Sequence changes in a minibinder designed against a streptococcal protein

The target is a nucleotide-binding domain-containing protein from Streptococcus.

Target sequence: MIKDVSIKTSYLHKGFRWKDIKSGTILNKHGSLKFEVQASGLQDYDIWWQVTNTGREAELANSLRGDFYGSELVEGRRVRKESTLYTGRHYVEAYLVKNGVCYGKSNPFEIIITDKFSIDFVR

Starting minibinder: NLPNPDEEDVKGLELVKTFVREDKDGNRYRLEVYKGIEDPNRVKLILISEDGLVFIRTYLSEKEFERFLKKLEKYVSKNPSADELIFFIVEQLQ

Computed backbone of the complex, before any changes:
Amino acid sequence: MIKDVSIKTSYLHKGFRWKDIKSGTILNKHGSLKFEVQASGLQDYDIWWQVTNTGREAELANSLRGDFYGSELVEGRRVRKESTLYTGRHYVEAYLVKNGVCYGKSNPFEIIITDKFSIDFVR
Amino acid sequence: NLPNPDEEDVKGLELVKTFVREDKDGNRYRLEVYKGIEDPNRVKLILISEDGLVFIRTYLSEKEFERFLKKLEKYVSKNPSADELIFFIVEQLQ
Repeated sequence: MIKDVSIKTSYLHKGFRWKDIKSGTILNKHGSLKFEVQASGLQDYDIWWQVTNTGREAELANSLRGDFYGSELVEGRRVRKESTLYTGRHYVEAYLVKNGVCYGKSNPFEIIITDKFSIDFVR
Repeated sequence: NLPNPDEEDVKGLELVKTFVREDKDGNRYRLEVYKGIEDPNRVKLILISEDGLVFIRTYLSEKEFERFLKKLEKYVSKNPSADELIFFIVEQLQ
């Protein structure tokens, strides 16, 4: 059975405030991203993250050999942190894995990084 | 009741345009558009809502700024939410 898996993403620039963002949002360089999986029964699974840079052409079916990263535990929640270092389009996908078997995969979460403007969520 | 930017937030900038809007749910916001006094290509937008302030800074030539303002005025007339307006602005500046 394939589980319904999605990604919740928050963005922070210059230490102002975290802002929840949608896939395809355009962001500043030198910010921080925090990704968290949304799915039922997460405690039964390992969470692996695949990060694909602009110009990556690996197909999803073959991408288990791409750049994969584990999760970080923050306040009892498993998250993936990334920095917005380079301009371009980047994709993040999450996989739920148990005993070497994938039970769910998120749609790609698209991040577009620009240096043409800065945006800061200030309070 | 929306807060104003601090003097430091707008230091060296001249206010060019203000939009006061209310989304479909009745949430008020204000968008202020600034240009640099010493460098008129310097542009800062400040969106003010109950969630706080959002700063968007860029550089636009005079011609680019005129085109941007025309698109912004047209979009704002459709009464977008503050988040919709932010996404529209960043799309235009990308």

Every effect described here rests on prediction, with structures and outcomes alike computed rather than measured.

The first mutant combines F87G and E91K in the binder's second helix and ranks level with the starting design, which stays as the current lead. Gly87 gives up the contact Phe87 makes with target Thr25, and Lys91 only grazes target Ile26, against which Glu91 rests. These contacts may contribute little at this stage, or the changes may offset each other.

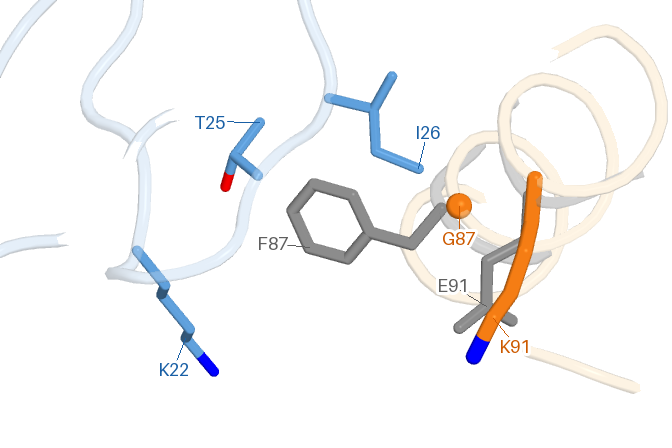
F87G and E91K near target Lys22, Thr25 and Ile26, with old side chains in gray, new ones in orange and target residues in blue. These views use one predicted model apiece and draw its polar contacts as dashes; the text counts only contacts that most of the models share.

I56S with F87H underperforms in silico, and the mutant cannot be placed reliably on the target. In the current lead, Ile56 of the binder's fourth strand lies against target Ile119, and Phe87 against target Thr25. Both replacements are more polar and may weaken this packing, though their effects cannot be separated.

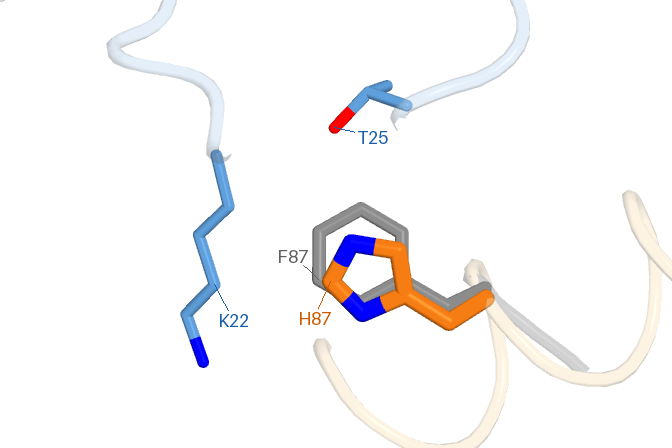
F87H near target Lys22 and Thr25, with the mutant laid onto the earlier design's pose.

The strand changes L53Y and I56A together rank lower, again without a dependable binding pose. Leu53 normally forms a backbone hydrogen bond with target Val122. A bulky tyrosine might disturb that pairing, while alanine at position 56 offers much less hydrophobic surface to target Ile119.

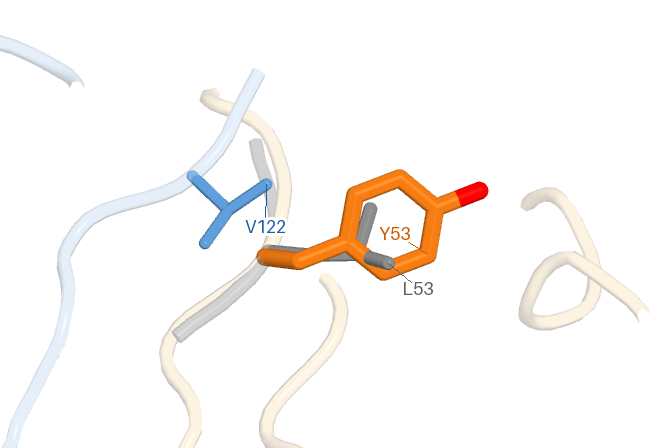
L53Y near target Val122, with the mutant superimposed on the earlier design's pose.

E91H alone comes out far ahead in the prediction and becomes the current lead. Like the glutamate, His91 rests against target Ile26, but it adds a hydrogen bond to the backbone of target Gly24. The imidazole ring probably suits this loop because it can donate to a backbone carbonyl, as a charged glutamate cannot, while covering a hydrophobic neighbour.

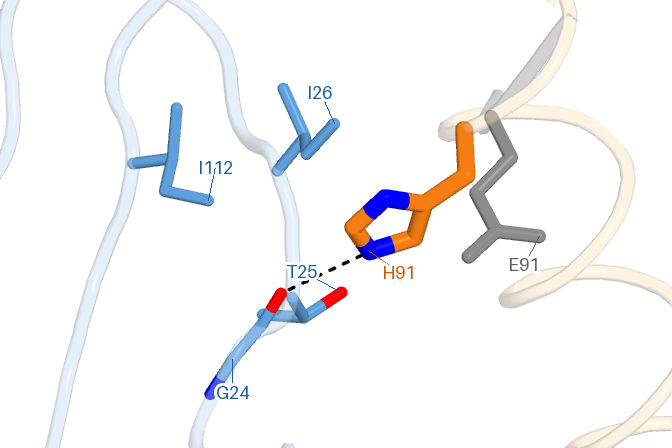
E91H with target Gly24, Thr25, Ile26 and Ile112.

G52A, in the loop preceding the fourth strand, leaves the ranking essentially unchanged and is not kept. Gly52 brushes target Arg17 and Arg123, and Ala52 only the latter. Binder Leu53 gains side-chain contact with target Val122, while binder Asp9 loses its salt bridge to target Arg123.

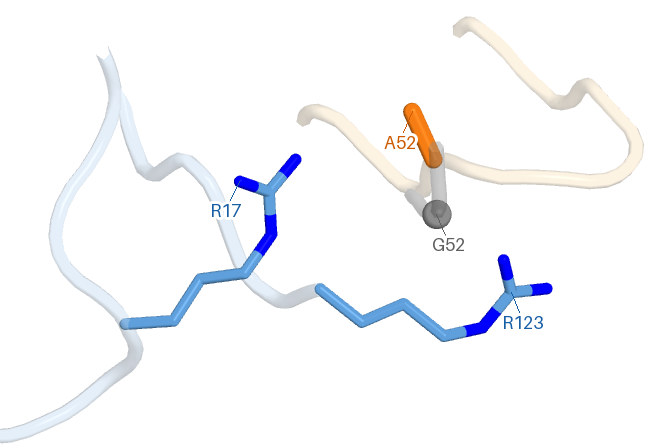
G52A beside target Arg17 and Arg123.

R57F is predicted to be tolerated, with no gain, so the current lead stands. Phenylalanine preserves the strand's backbone hydrogen bond to target Ser118. It removes both the arginine's salt bridge with target Asp120 and its proximity to the like charge of target Lys14, so the lost attraction and relieved repulsion may roughly cancel.

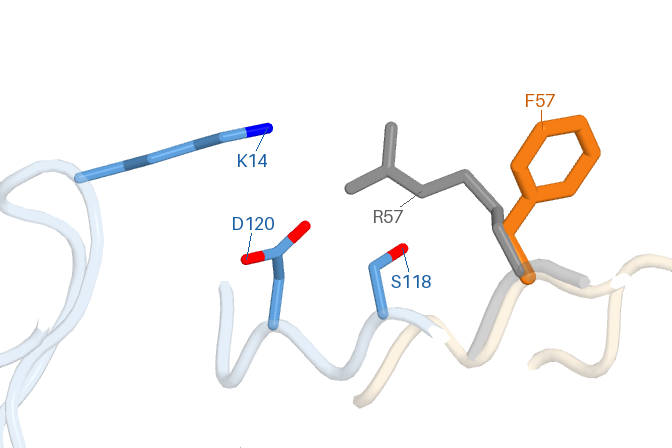
R57F with target Lys14, Ser118 and Asp120.

Pairing L53T with H91E ranks far lower and leaves the binding pose uncertain. In the current lead, Leu53 makes backbone hydrogen bonds with target Val122 and Arg123, and His91 bonds to target Gly24. Reversing the earlier histidine gain probably explains part of the drop, although threonine may add to it.

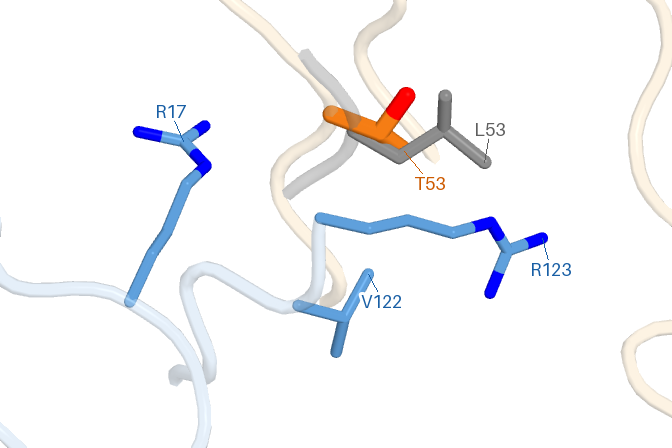
L53T near target Arg17, Val122 and Arg123, with the mutant laid onto the earlier design's pose.

The mutant carrying F55I and F87T falls far behind in the prediction. Ile55 retains the phenylalanine's backbone bond to target Asp120 and its contact with target Val122, but Thr87 loses the contacts Phe87 makes with target Gly24 and Thr25. Binder Ile56 gains contact with target Phe117, while the His91 hydrogen bond and Asp9 salt bridge disappear. Phe87 may help hold the helix where His91 can bond, though neither change is tested alone.

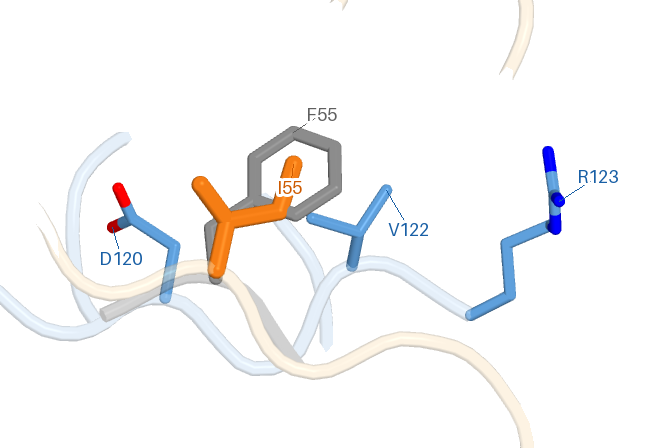
F55I with target Asp120, Val122 and Arg123.

I86V with V90A outperforms the current lead in silico and replaces it. Both changes shorten side chains on the second helix. Ala90 still meets target Ile26 and Phe117, while position 86 goes from grazing target Ile119 and Phe121 to grazing only Ile119. Binder Phe87 now also reaches target Lys22, suggesting that the smaller pair lets the helix settle more favorably.

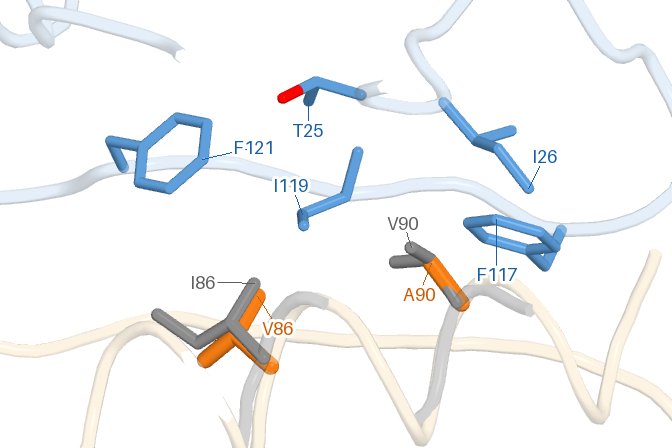
V90A and I86V with target Thr25, Ile26, Phe117, Ile119 and Phe121.

G52F is predicted to be damaging. Despite its size, Phe52 makes only the glancing contacts with target Arg17 and Arg123 that glycine makes. Binder Leu53 gains contact with Arg123, but binder Asp6 and Asp9 lose their salt bridges to it. The ring may shift this arginine while offering little in return.

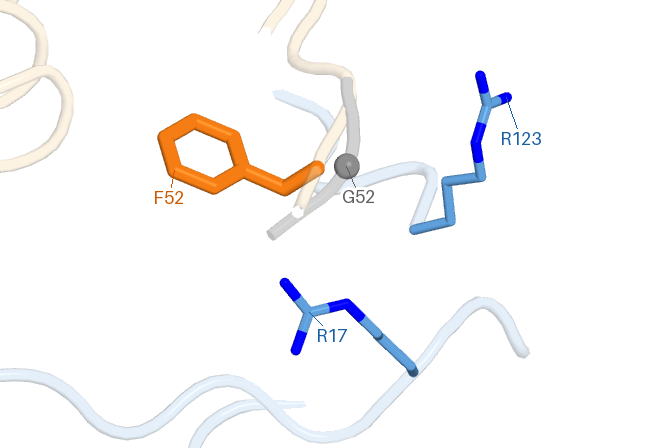
G52F beside target Arg17 and Arg123.

Together, L53I and A90I rank far below the current lead. Ile53 keeps the backbone pairing with target Val122 but loses the leucine's backbone hydrogen bond to target Arg17, and the Asp9 salt bridge also breaks. Ile90 touches target Ile26 and Phe117 just as alanine does, so its added bulk brings no new partner and may crowd the site.

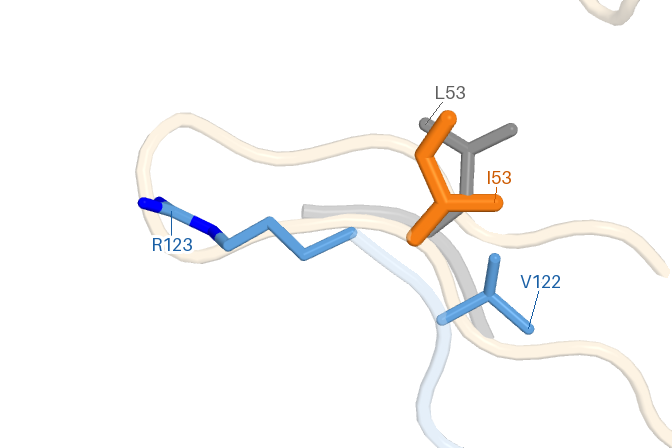
L53I with target Val122 and Arg123.

L53Q combined with H91E underperforms by a wide margin in silico. Gln53 pairs with target Val122 but no longer bonds to target Arg17. Glu91 forfeits the hydrogen bond to target Gly24 and only skims target Ile26. Binder Phe87 also loses target Lys22 and Gly24, and the Asp9 salt bridge is gone. This fits the idea that His91 anchors the helix, without excluding a cost from glutamine.

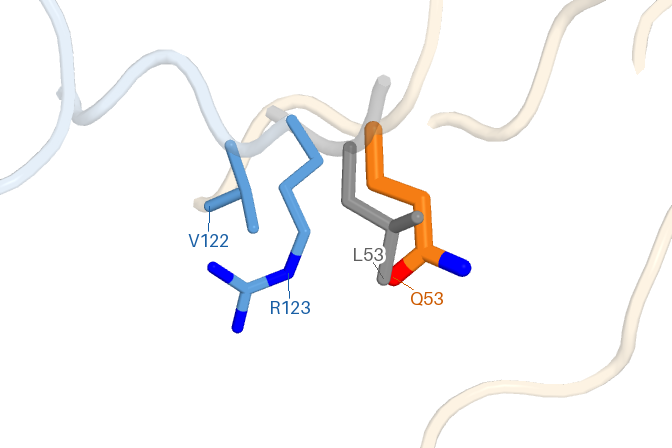
L53Q with target Val122 and Arg123.

L53T with A90I also comes out far behind in the prediction. Thr53 holds the backbone bond to target Val122 but drops the one to target Arg17, and neither Asp6 nor Asp9 of the binder pairs with target Arg123. Ile90 again meets target Ile26 and Phe117. Both isoleucine-90 mutants so far also alter Leu53, so the cause remains ambiguous.

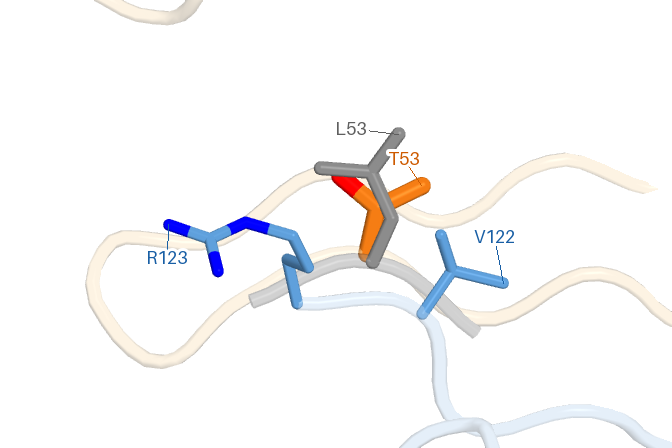
L53T with target Val122 and Arg123.

G52H with R57W is predicted to be advantageous, and this mutant becomes the current lead. Trp57 keeps the backbone bond to target Ser118 and lays its broad ring against target Ser118 and Asp120. The arginine's side-chain hydrogen bond and salt bridge to those residues are gone, as is its like-charge approach to target Lys14. His52 only brushes target Lys19 and Arg123. That arginine trades its salt bridges with binder Asp6 and Asp9 for a backbone hydrogen bond from binder Ser49 and contact with Leu53, while binder Val86 gains target Phe121. The added packing plausibly outweighs the lost charge pairs, but neither change can be credited alone.

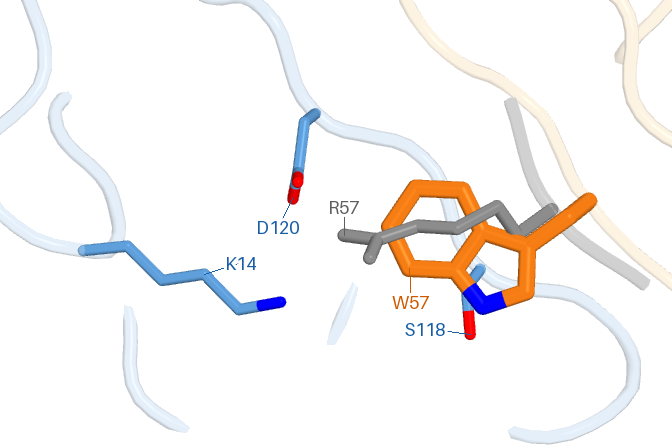
R57W with target Lys14, Ser118 and Asp120.

S49L and L93I together rank far lower. Leu49 loses the loop's backbone hydrogen bond to target Arg123, whereas Ile93, in the second helix, still touches target Phe117 as leucine does. Binder Leu53 loses its backbone bond and packing with Arg123, and Val86 loses target Phe121. The Asp6 and Asp9 salt bridges return, but apparently cannot compensate.

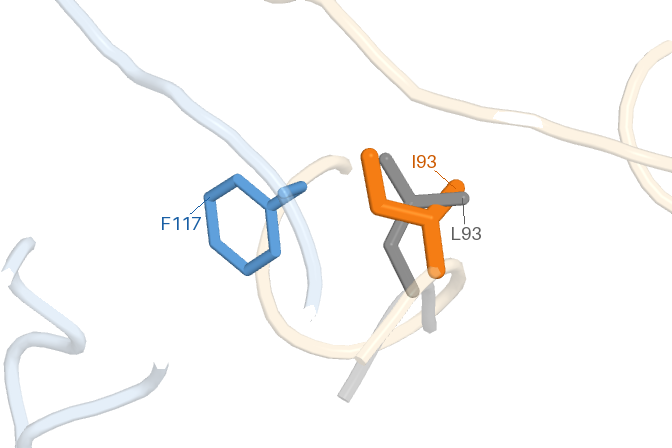
L93I beside target Phe117.

A90I on its own is predicted to be severely damaging. The residue still contacts target Ile26 and Phe117, and binder His52 gains a hydrogen bond to target Arg17. However, the Ser49 bond to target Arg123, the Trp57 contact with target Asp120 and the Val86 contact with target Phe121 all vanish. These scattered losses suggest that isoleucine wedges the surfaces apart, which could also explain much of the decline in both earlier A90I mutants.

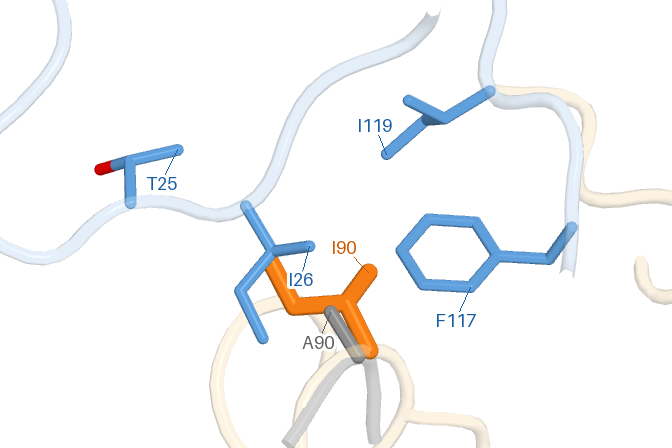
A90I with target Thr25, Ile26, Phe117 and Ile119.

E50D makes no appreciable difference to the ranking and is not carried forward. Either acid in this binder loop only grazes target Arg123, so shortening the side chain while keeping its charge probably alters little.

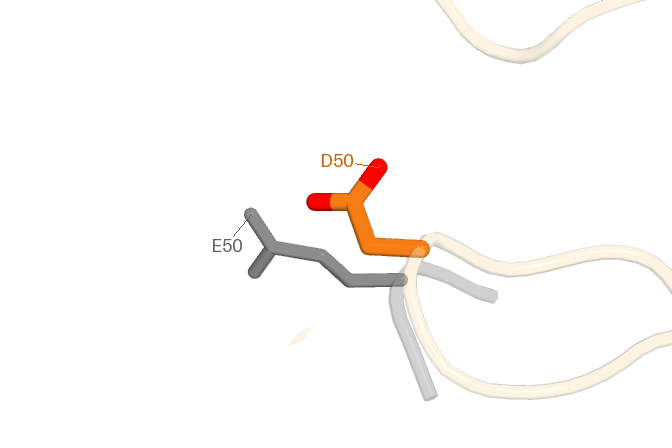
E50D, with no target residue close enough to be drawn.

L53I alone underperforms the current lead in silico. Leu53 makes both backbone bonds and side-chain contacts with target Val122 and Arg123. Ile53 loses the backbone bond to Arg123 and the side-chain contact with Val122, although binder Trp57 gains a hydrogen bond to target Ser118. Since the two residues are isomers, shape rather than hydrophobicity is the likely cause.

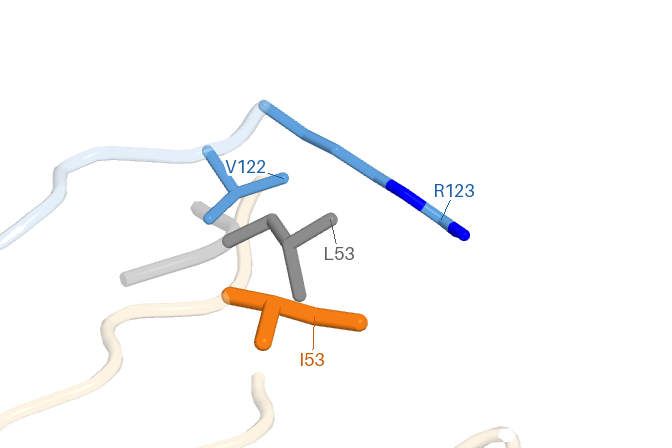
L53I with target Val122 and Arg123.

The best design overall carries G52H, R57W, I86V, V90A and E91H. It ranks far above the starting design, and its interface is predicted with confidence.

Final minibinder: NLPNPDEEDVKGLELVKTFVREDKDGNRYRLEVYKGIEDPNRVKLILISEDHLVFIWTYLSEKEFERFLKKLEKYVSKNPSADELVFFIAHQLQ

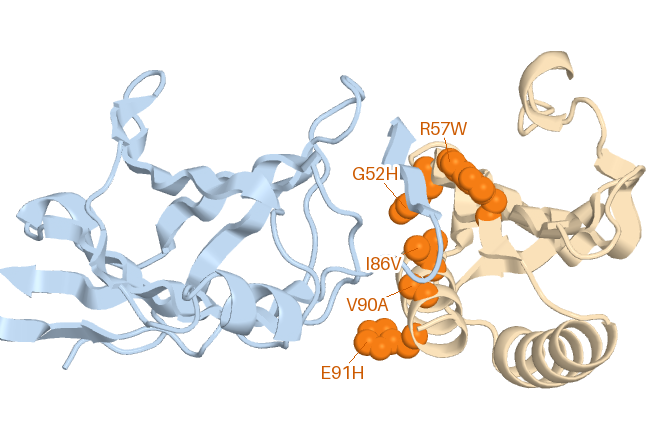
The final complex, with the target in pale blue, the binder in pale orange and side chains that differ from the start as orange spheres.

The predictions favor a binder strand that pairs backbone to backbone with the target from Ser118 to Arg123, flanked by hydrogen bonds from binder Ser49 to target Arg123 and from Thr58 to target Lys116. Hydrophobic Val54, Phe55 and Ile56 cover target Phe117, Ile119, Phe121 and Val122. Leucine is preferred at position 53, where every mutant with a replacement ranks lower. Position 57 accepts an aromatic ring in place of its salt bridge, with tryptophan favored in combination with His52.

On the binder's helix, the clearest preference is histidine at position 91, which bonds to target Gly24 and covers target Ile26. Position 90 favors a small side chain, with alanine doing best alongside Val86. Phe87 lies along target Lys22, Gly24 and Thr25, Leu93 meets target Phe117, and Asp83 pairs with target Lys19. The predictions argue against isoleucine at position 90, glutamate at 91 and phenylalanine at 52 and, less directly, against shrinking Ile56 or replacing Ser49. Salt bridges to target Arg123 appear dispensable when backbone bonds and packing take their place.